Side-chain changes in a minibinder against a SnoaL-like protein

The binder covers a surface made mostly of β-strands, together with a short adjoining loop, on a SnoaL-like domain-containing protein from the Bacteroidota/Chlorobiota group. Aliphatic and aromatic side chains share this surface with polar and charged ones. The binder is a 75-residue miniprotein with three helices.

Target sequence: MSLSSTAEAIKHYKVTFNWKTGFESWSKVPTTMNYHMLAPNLGLEATGADEIRDIIFGFCTENELEQELVDIIEHGQYVTCMLNLKTKSGDSIQCVEVFLLDEEGRVDKIWAL

Starting binder sequence: MSEEDMREGVEIAARVVVGALKGAESPDEEPEAVLARGLRALLGSSLQDPEYKERAARLFREVFDEEMREARAAQ

Folding the sequences together gives this model.
């Protein structure tokens, strides 16, 4: 099944993820102004681009996070990614991320499970 | 961060997976293989509380099973 243009952007971002430039790469994915990320898997929460950069991508940089996209599925307004993550210390983290798209295809909410 | 926020995300993820399996979207995998992949992602190593992982995985399986039952009944 083909992905929407935003789901393709998410896929590209995940496949090319680099913790050194992660927020810059992420910022190319269309989002609403006050999008909200809930990351219960990390104990983090952020709203809007500044907090996402500082809190979420701060975590990525601090841990030199690497990621591998295992699967991406789009259904309705939701894009779901299954990911393998690895920190510099060797900790392995597995994660499911769900992206809610608004009617214009902009990411409005994210859960990192 | 609330238990309800976690539950909402897990429920959505499970429904997205089942929706893809049901329709013309992506019918090419066995449901058990897709379920196992989702559970592995939720039960894998994590920086978060082990109890959170167990609850999330249990919820995912419950929602997946319910949605699959409904999908089969609708056919």
């Amino acid at each position: 099944m083909s992905l929407s243009s935003t789901a393709e952007a998410i896929k590209h971002y995940k496949v090319t993820f680099n913790w050194k430039t992660g927020f810059e790469s992420w910022s190319k994915v269309p989002t609403t102004m006050n999008y909200h990320m809930l990351a219960p898997n990390l104990g983090l929460e952020a709203t809007g681009a500044d907090e996402i950069r500082d809190i979420i991508f701060g975590f990525c940089t601090e841990n030199e996070l690497e990621q591998e996209l295992v699967d991406i599925i789009e259904h309705g307004q939701y894009v779901t990614c299954m990911l393998n993550l690895k920190t510099k210390s060797g900790d392995s983290i597995q994660c499911v991320e769900v992206f809610l798209l608004d009617e214009e295809g902009r990411v409005d909410k994210i859960w990192a499970l | 961060m609330s238990e309800e926020d976690m539950r909402e995300g897990v429920e959505i993820a499970a429904r997205v997976v089942v929706g893809a399996l049901k329709g013309a979207e992506s019918p090419d995998e066995e449901p058990e293989a897709v379920l196992a992949r989702g559970l592995r992602a939720l039960l894998g190593s994590s920086l978060q509380d082990p109890e959170y992982k167990e609850r999330a995985a249990r919820l995912f399986r419950e929602v997946f099973d319910e949605e699959m039952r409904e999908a089969r009944a609708a056919q």

All structures and outcomes here come from computational prediction, not from an assay. Each mutant is compared with the parent sequence, meaning the best design up to that point. Residues belong to the binder unless identified as the target's.

1. With S to L at position 45, the predicted grip on the target loosens. In the parent sequence, S45 lies in the loop after helix 2 and forms a backbone-to-backbone hydrogen bond with target Q94. The mutant cannot be placed reliably on the target. Leucine has the same backbone groups, so its bulk may be what disturbs the loop.

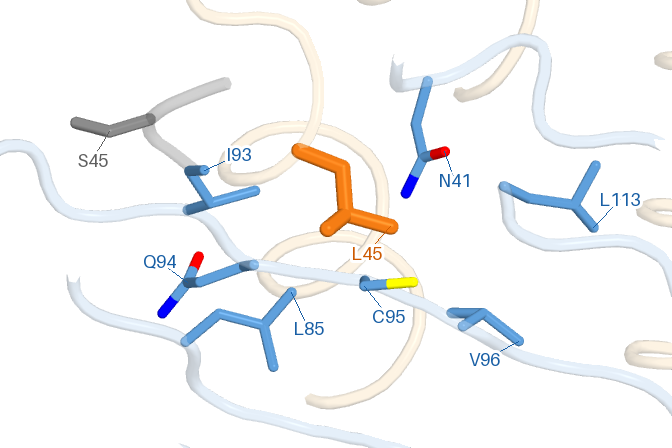
S to L at position 45, overlaid on the parent's pose near target I93, Q94 and L113, with the old side chain gray, the new one orange and target residues blue. In every panel, a dashed line is a polar contact in that particular model; some don't hold up in repeat predictions, and the text doesn't count them.

2. When E to G at position 8 and L to F at position 47 are introduced, the modelled complex is weaker. E8, in helix 1, forms a salt bridge with target K109 and rests against target W111, while loop residue L47 contacts target L42, F59 and I93. The mutant's binding geometry is uncertain, and the effects of the two changes cannot be separated.

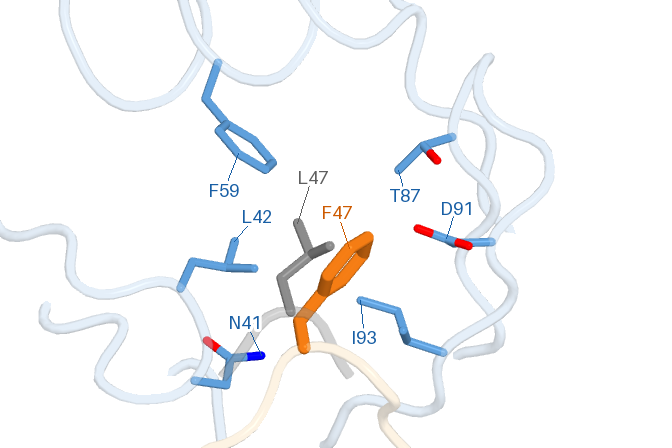
L to F at position 47, with target L42, F59 and I93.

3. The mutant with S to G at position 46 has lower predicted affinity than the parent sequence. This loop serine only grazes target N41, S92 and I93, yet no dependable docking emerges without it. The contacts do not explain the loss, although glycine may make the loop too flexible.

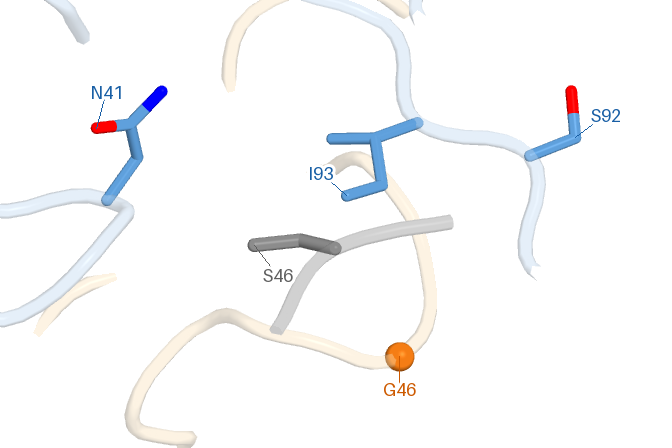
S to G at position 46, with target N41, S92 and I93.

4. The computed grip loosens with E to K at position 8. The change puts a positive charge where glutamate pairs with target K109 beside target W111, and the binder's placement becomes uncertain. Loss of the salt bridge and repulsion between the lysines are plausible causes.

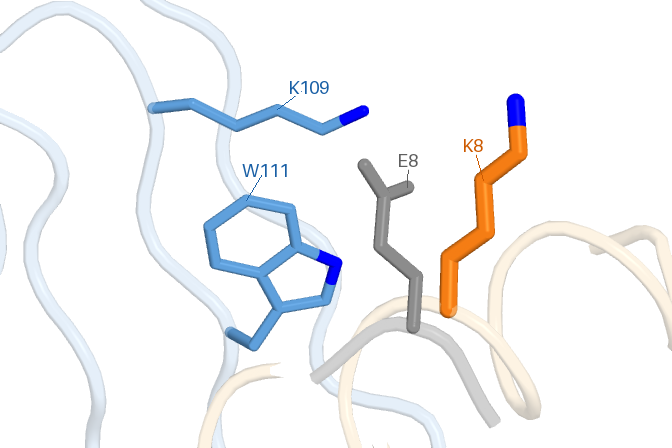
E to K at position 8, with target K109 and W111.

5. When L to Y at position 42 and S to W at position 46 are introduced, the predicted complex is weaker. L42, in helix 2, sits against target V96 and L113, whereas S46 makes only light contact. The mutant has no well-defined position on the target. Either aromatic ring could crowd the interface.

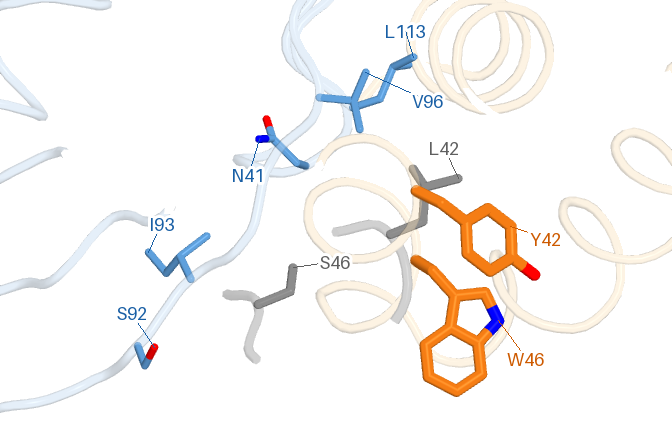
L to Y at position 42 and S to W at position 46, overlaid on the parent's pose near target N41, I93, V96 and L113.

6. Predicted affinity is lower for G to Y at position 9. G9, in helix 1, lies just within reach of target V98, W111 and L113, and the tyrosine mutant yields no reliable complex. The helix probably passes too close to the target here to admit a large ring.

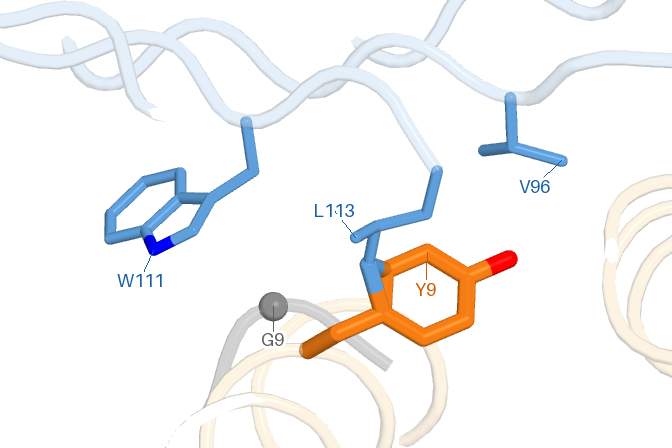
G to Y at position 9, with target V96, W111 and L113.

7. With G to F at position 38, the predicted grip tightens greatly. Glycine at this helix 2 position hardly reaches target M82, whereas phenylalanine lies against target I73, M82 and V96. Elsewhere, A41 gains contact with target M82, and L47 loses contact with target F59. The ring appears to fill an empty space over the strands, shielding their hydrophobic side chains from water. This mutant becomes the parent sequence.

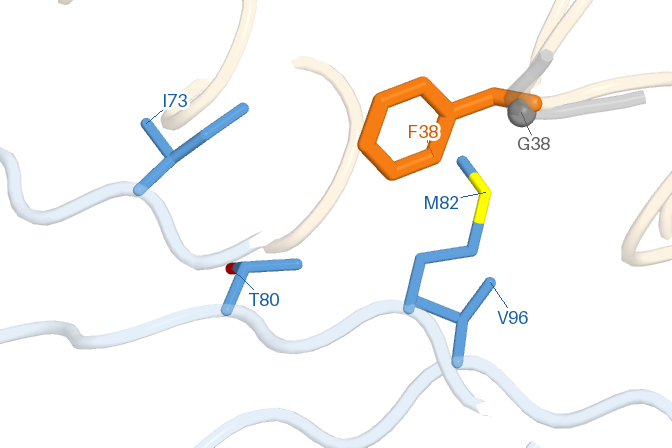
G to F at position 38, with target I73, T80, M82 and V96.

8. When S to N at position 46 is introduced, the modelled complex is about as tight as before. In the current parent sequence, S46 hydrogen-bonds to the backbone of target S92 through both its backbone and its side chain. Asparagine keeps only the side-chain bond, which suggests that another small polar residue can serve here. The change is not kept.

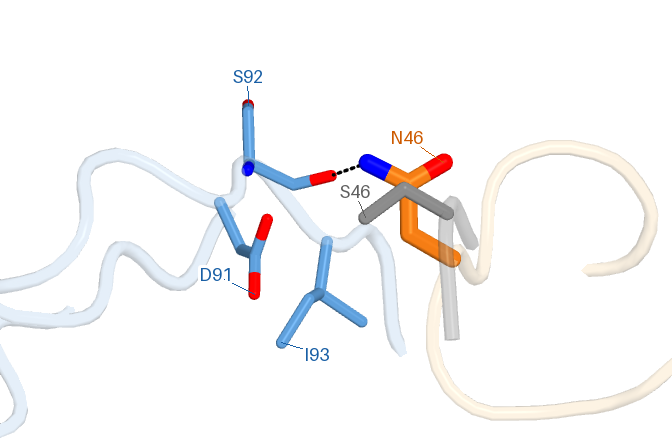
S to N at position 46, with target D91, S92 and I93.

9. The mutant with L to Q at position 42 has far lower predicted affinity. Leucine presses against target V96, while glutamine only skims target V96 and L113. A new contact between Y52 and target N41 does not compensate. A polar amide is probably a poor match for this surface, where it would shed water without finding a hydrogen-bond partner.

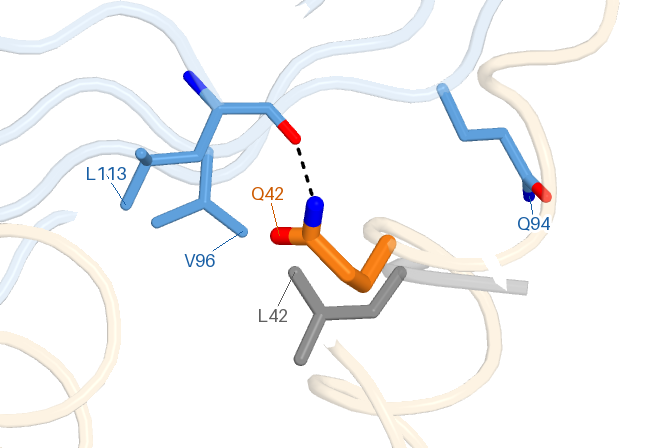
L to Q at position 42, with target Q94, V96 and L113.

10. The computed grip neither tightens nor loosens appreciably with R to L at position 15. Both side chains at this helix 1 position only brush target H75, consistent with a peripheral site where charge matters little. The parent sequence retains arginine.

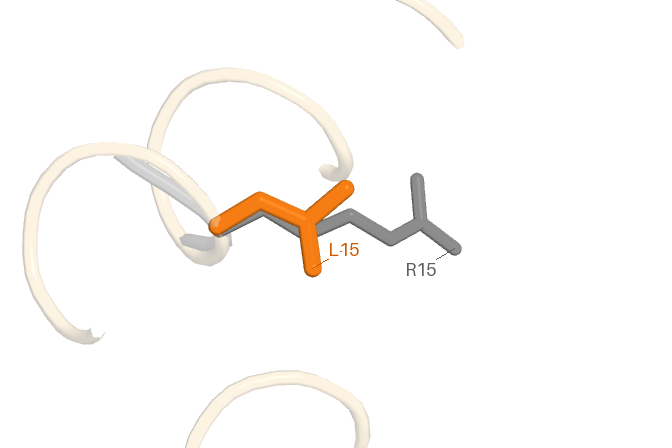
R to L at position 15, with no target residue near enough to be drawn.

11. When E to Y at position 8 is introduced, the predicted complex is weaker. Tyrosine still lies against target W111, and Y52 gains contact with target N41, but the salt bridge to target K109 is gone. Together with the glycine and lysine mutants, this suggests that position 8 contributes through its negative charge and that packing alone is insufficient.

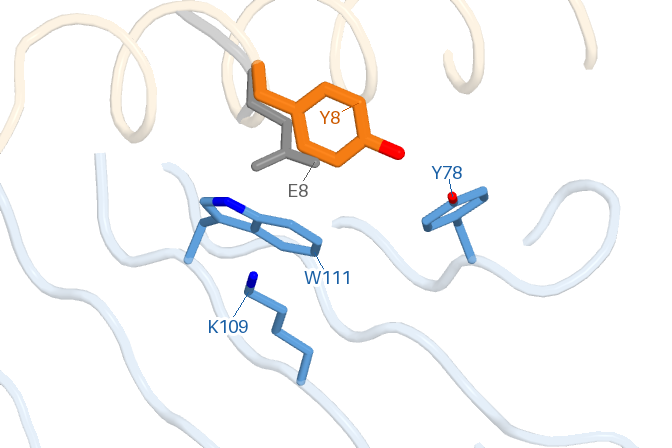
E to Y at position 8, with target Y78, K109 and W111.

12. Modelled affinity is lower for F to I at position 38. Isoleucine keeps contact with target M82 but gives up target I73 and V96, and A41 no longer rests on target M82. Contacts gained by L47 with target L42 and by Y52 with target N41 do not make up the difference. The site seems to need the reach and breadth of the ring as well as hydrophobicity.

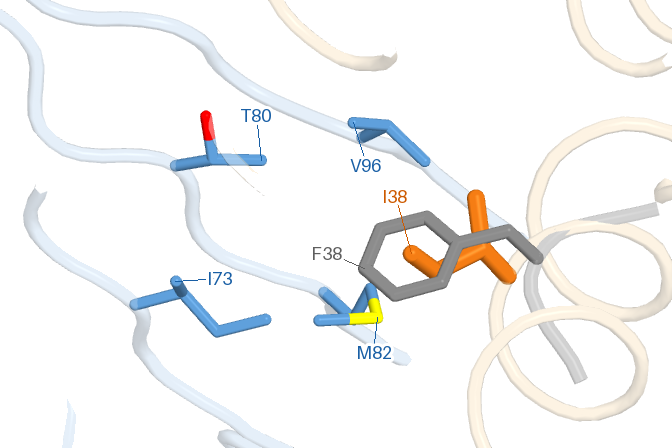
F to I at position 38, with target I73, T80, M82 and V96.

13. With V to E at position 10 and Y to F at position 52, the predicted grip loosens sharply. In the parent sequence, V10 in helix 1 meets target L113, and Y52 in helix 3 meets target P40. No trustworthy arrangement is found for the mutant. A charge against a leucine is likely to be costly, but loss of the tyrosine hydroxyl may also contribute.

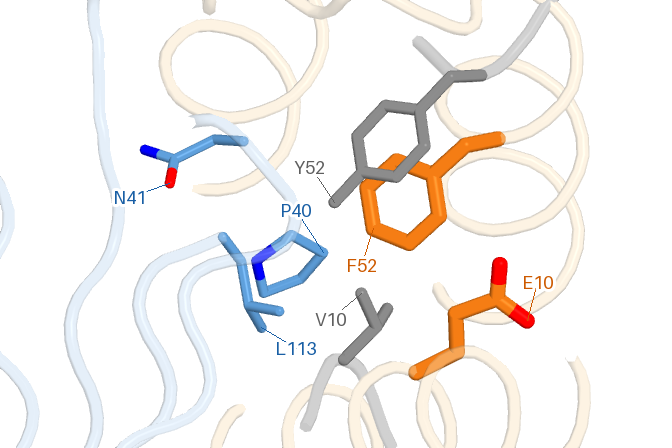
V to E at position 10 and Y to F at position 52, with target P40, N41 and L113.

14. When D to S at position 5 is introduced, the computed strength of the complex is essentially unchanged. D5, in helix 1, leans on target L38, while the shorter serine makes only glancing contact with target L38, P40 and W111. Y52 gains packing against target N41 and a hydrogen bond to its backbone, which may offset the loss. The change is not carried forward.

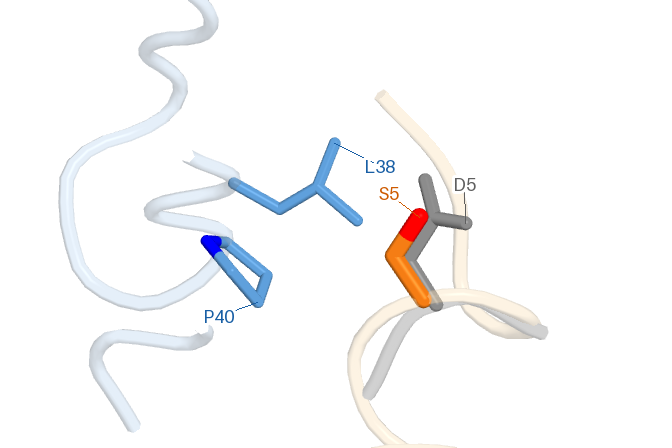
D to S at position 5, with target L38 and P40.

15. The mutant with V to M at position 10 has far lower predicted affinity. Both residues contact target L113, so the contacts do not account for the drop. One possibility is that compact valine fits a space that the longer, more flexible methionine cannot occupy comfortably.

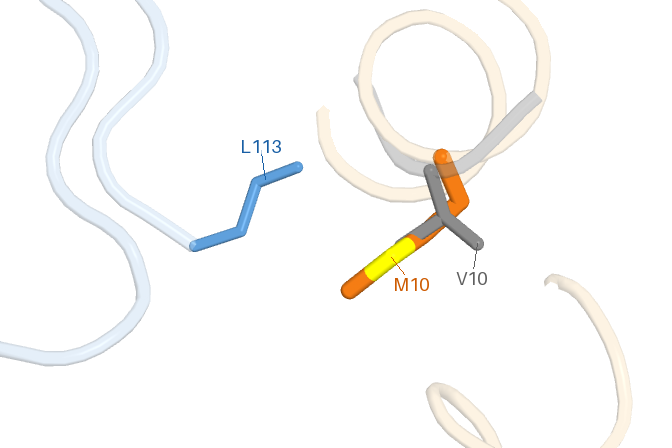
V to M at position 10, with target L113.

16. The modelled grip tightens with G to T at position 44. Glycine, at the end of helix 2, has only marginal contact with target S92 and Q94, whereas threonine forms a backbone-to-backbone hydrogen bond with target Q94. Threonine allows fewer backbone conformations and may hold this segment in register with the target strand. This mutant becomes the parent sequence.

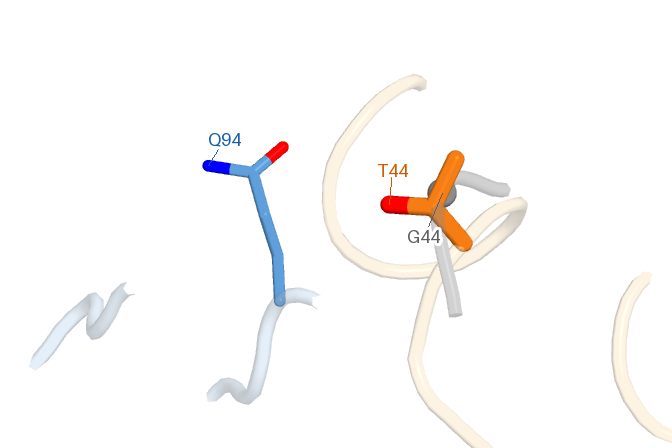
G to T at position 44, with target Q94.

17. When L to N at position 47 and Q to A at position 48 are introduced, the predicted complex is tighter. In the parent sequence, L47 now only grazes target N41 and L42, while Q48 contacts target P40 and N41 and hydrogen-bonds to the backbone of target P40. In the mutant, N47 takes over that bond, lies against target N41 and pairs with it backbone to backbone. A48 makes no lasting contact. T44 also gains a hydrogen bond to target Q94, and S46 settles against target I93. The loop appears to seat better as a whole, though neither change can be credited alone. Both enter the parent sequence.

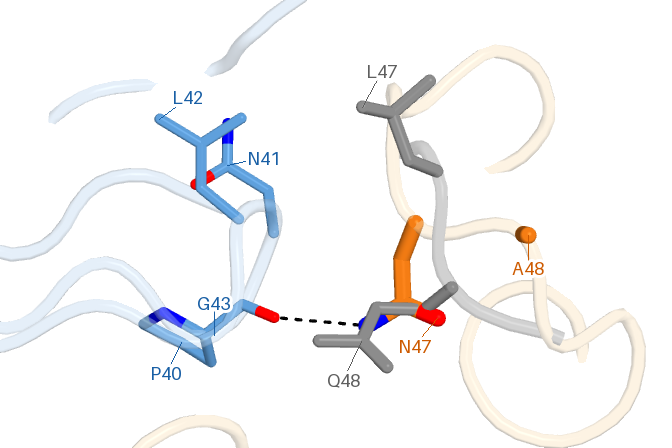
L to N at position 47 and Q to A at position 48, with target P40, N41 and L42.

18. Predicted affinity is lower for V to T at position 16 combined with A to Q at position 41. T16, in helix 1, keeps valine's contacts with target I73, Y78 and T80 and adds target H75. Q41, in helix 2, keeps alanine's contacts with target M82 and Q94 and extends to target C95 and V96. It also hydrogen-bonds to target N84 and the backbones of target L83 and C95. Nearby, S46 gains hydrogen bonds to target S92, and N47 meets target I93. However, T44, S45 and S46 lose their hydrogen bonds to the backbones of target Q94, L113 and N41, respectively. The cost may come from this rearrangement or from placing threonine's hydroxyl against a largely hydrophobic patch. Neither change is kept.

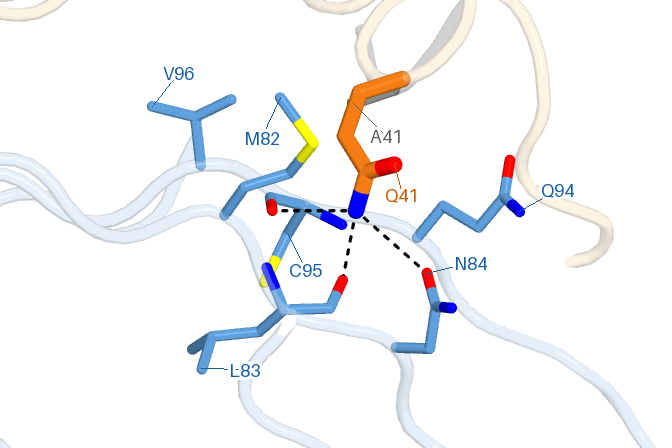
A to Q at position 41, with target M82, L83, N84, Q94, C95 and V96.

The best design overall is mutant 17, which carries G to F at position 38, G to T at position 44, L to N at position 47 and Q to A at position 48. Its interface is modelled with confidence, and it is predicted to bind far better than the starting design.

Final binder sequence: MSEEDMREGVEIAARVVVGALKGAESPDEEPEAVLARFLRALLTSSNADPEYKERAARLFREVFDEEMREARAAQ

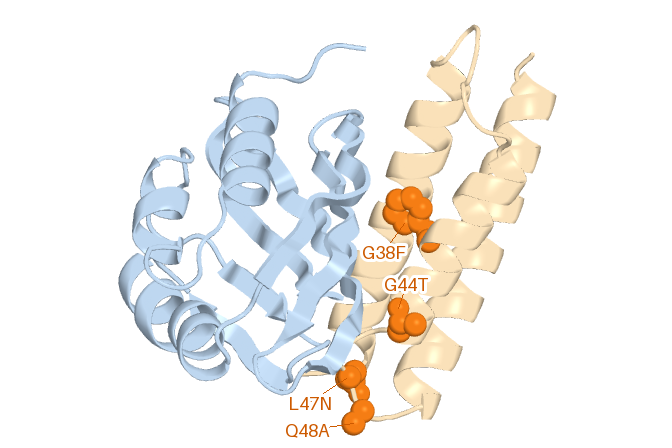
The whole final complex, with the target pale blue, the binder pale orange and the side chains that differ from the start as orange spheres.

The predictions favor a binder that covers the target's strands with closely fitted hydrophobic side chains. These are an aromatic ring at position 38 over target I73, T80, M82 and V96, leucine at 42 against target V96, and compact valine at 10 against target L113. I12 and V16 extend this cover around target Y78, although neither is changed on its own. Around this core, the predictions favor polar interactions: glutamate at 8 paired with target K109, threonine at 44 beside target Q94, and small polar residues at 45 and 46. Asparagine at 47, accompanied by alanine at 48, engages the target loop at P40 and N41. Positions 5 and 15 tolerate the changes tried.

The predictions disfavor removing the negative charge at 8, adding bulk at 9 or 45, lengthening the side chain at 10, shrinking the one at 38, making 42 polar and placing glycine at 46. They also suggest that extra contacts need not help when they come at the expense of the hydrogen bonds anchoring the binder's loop.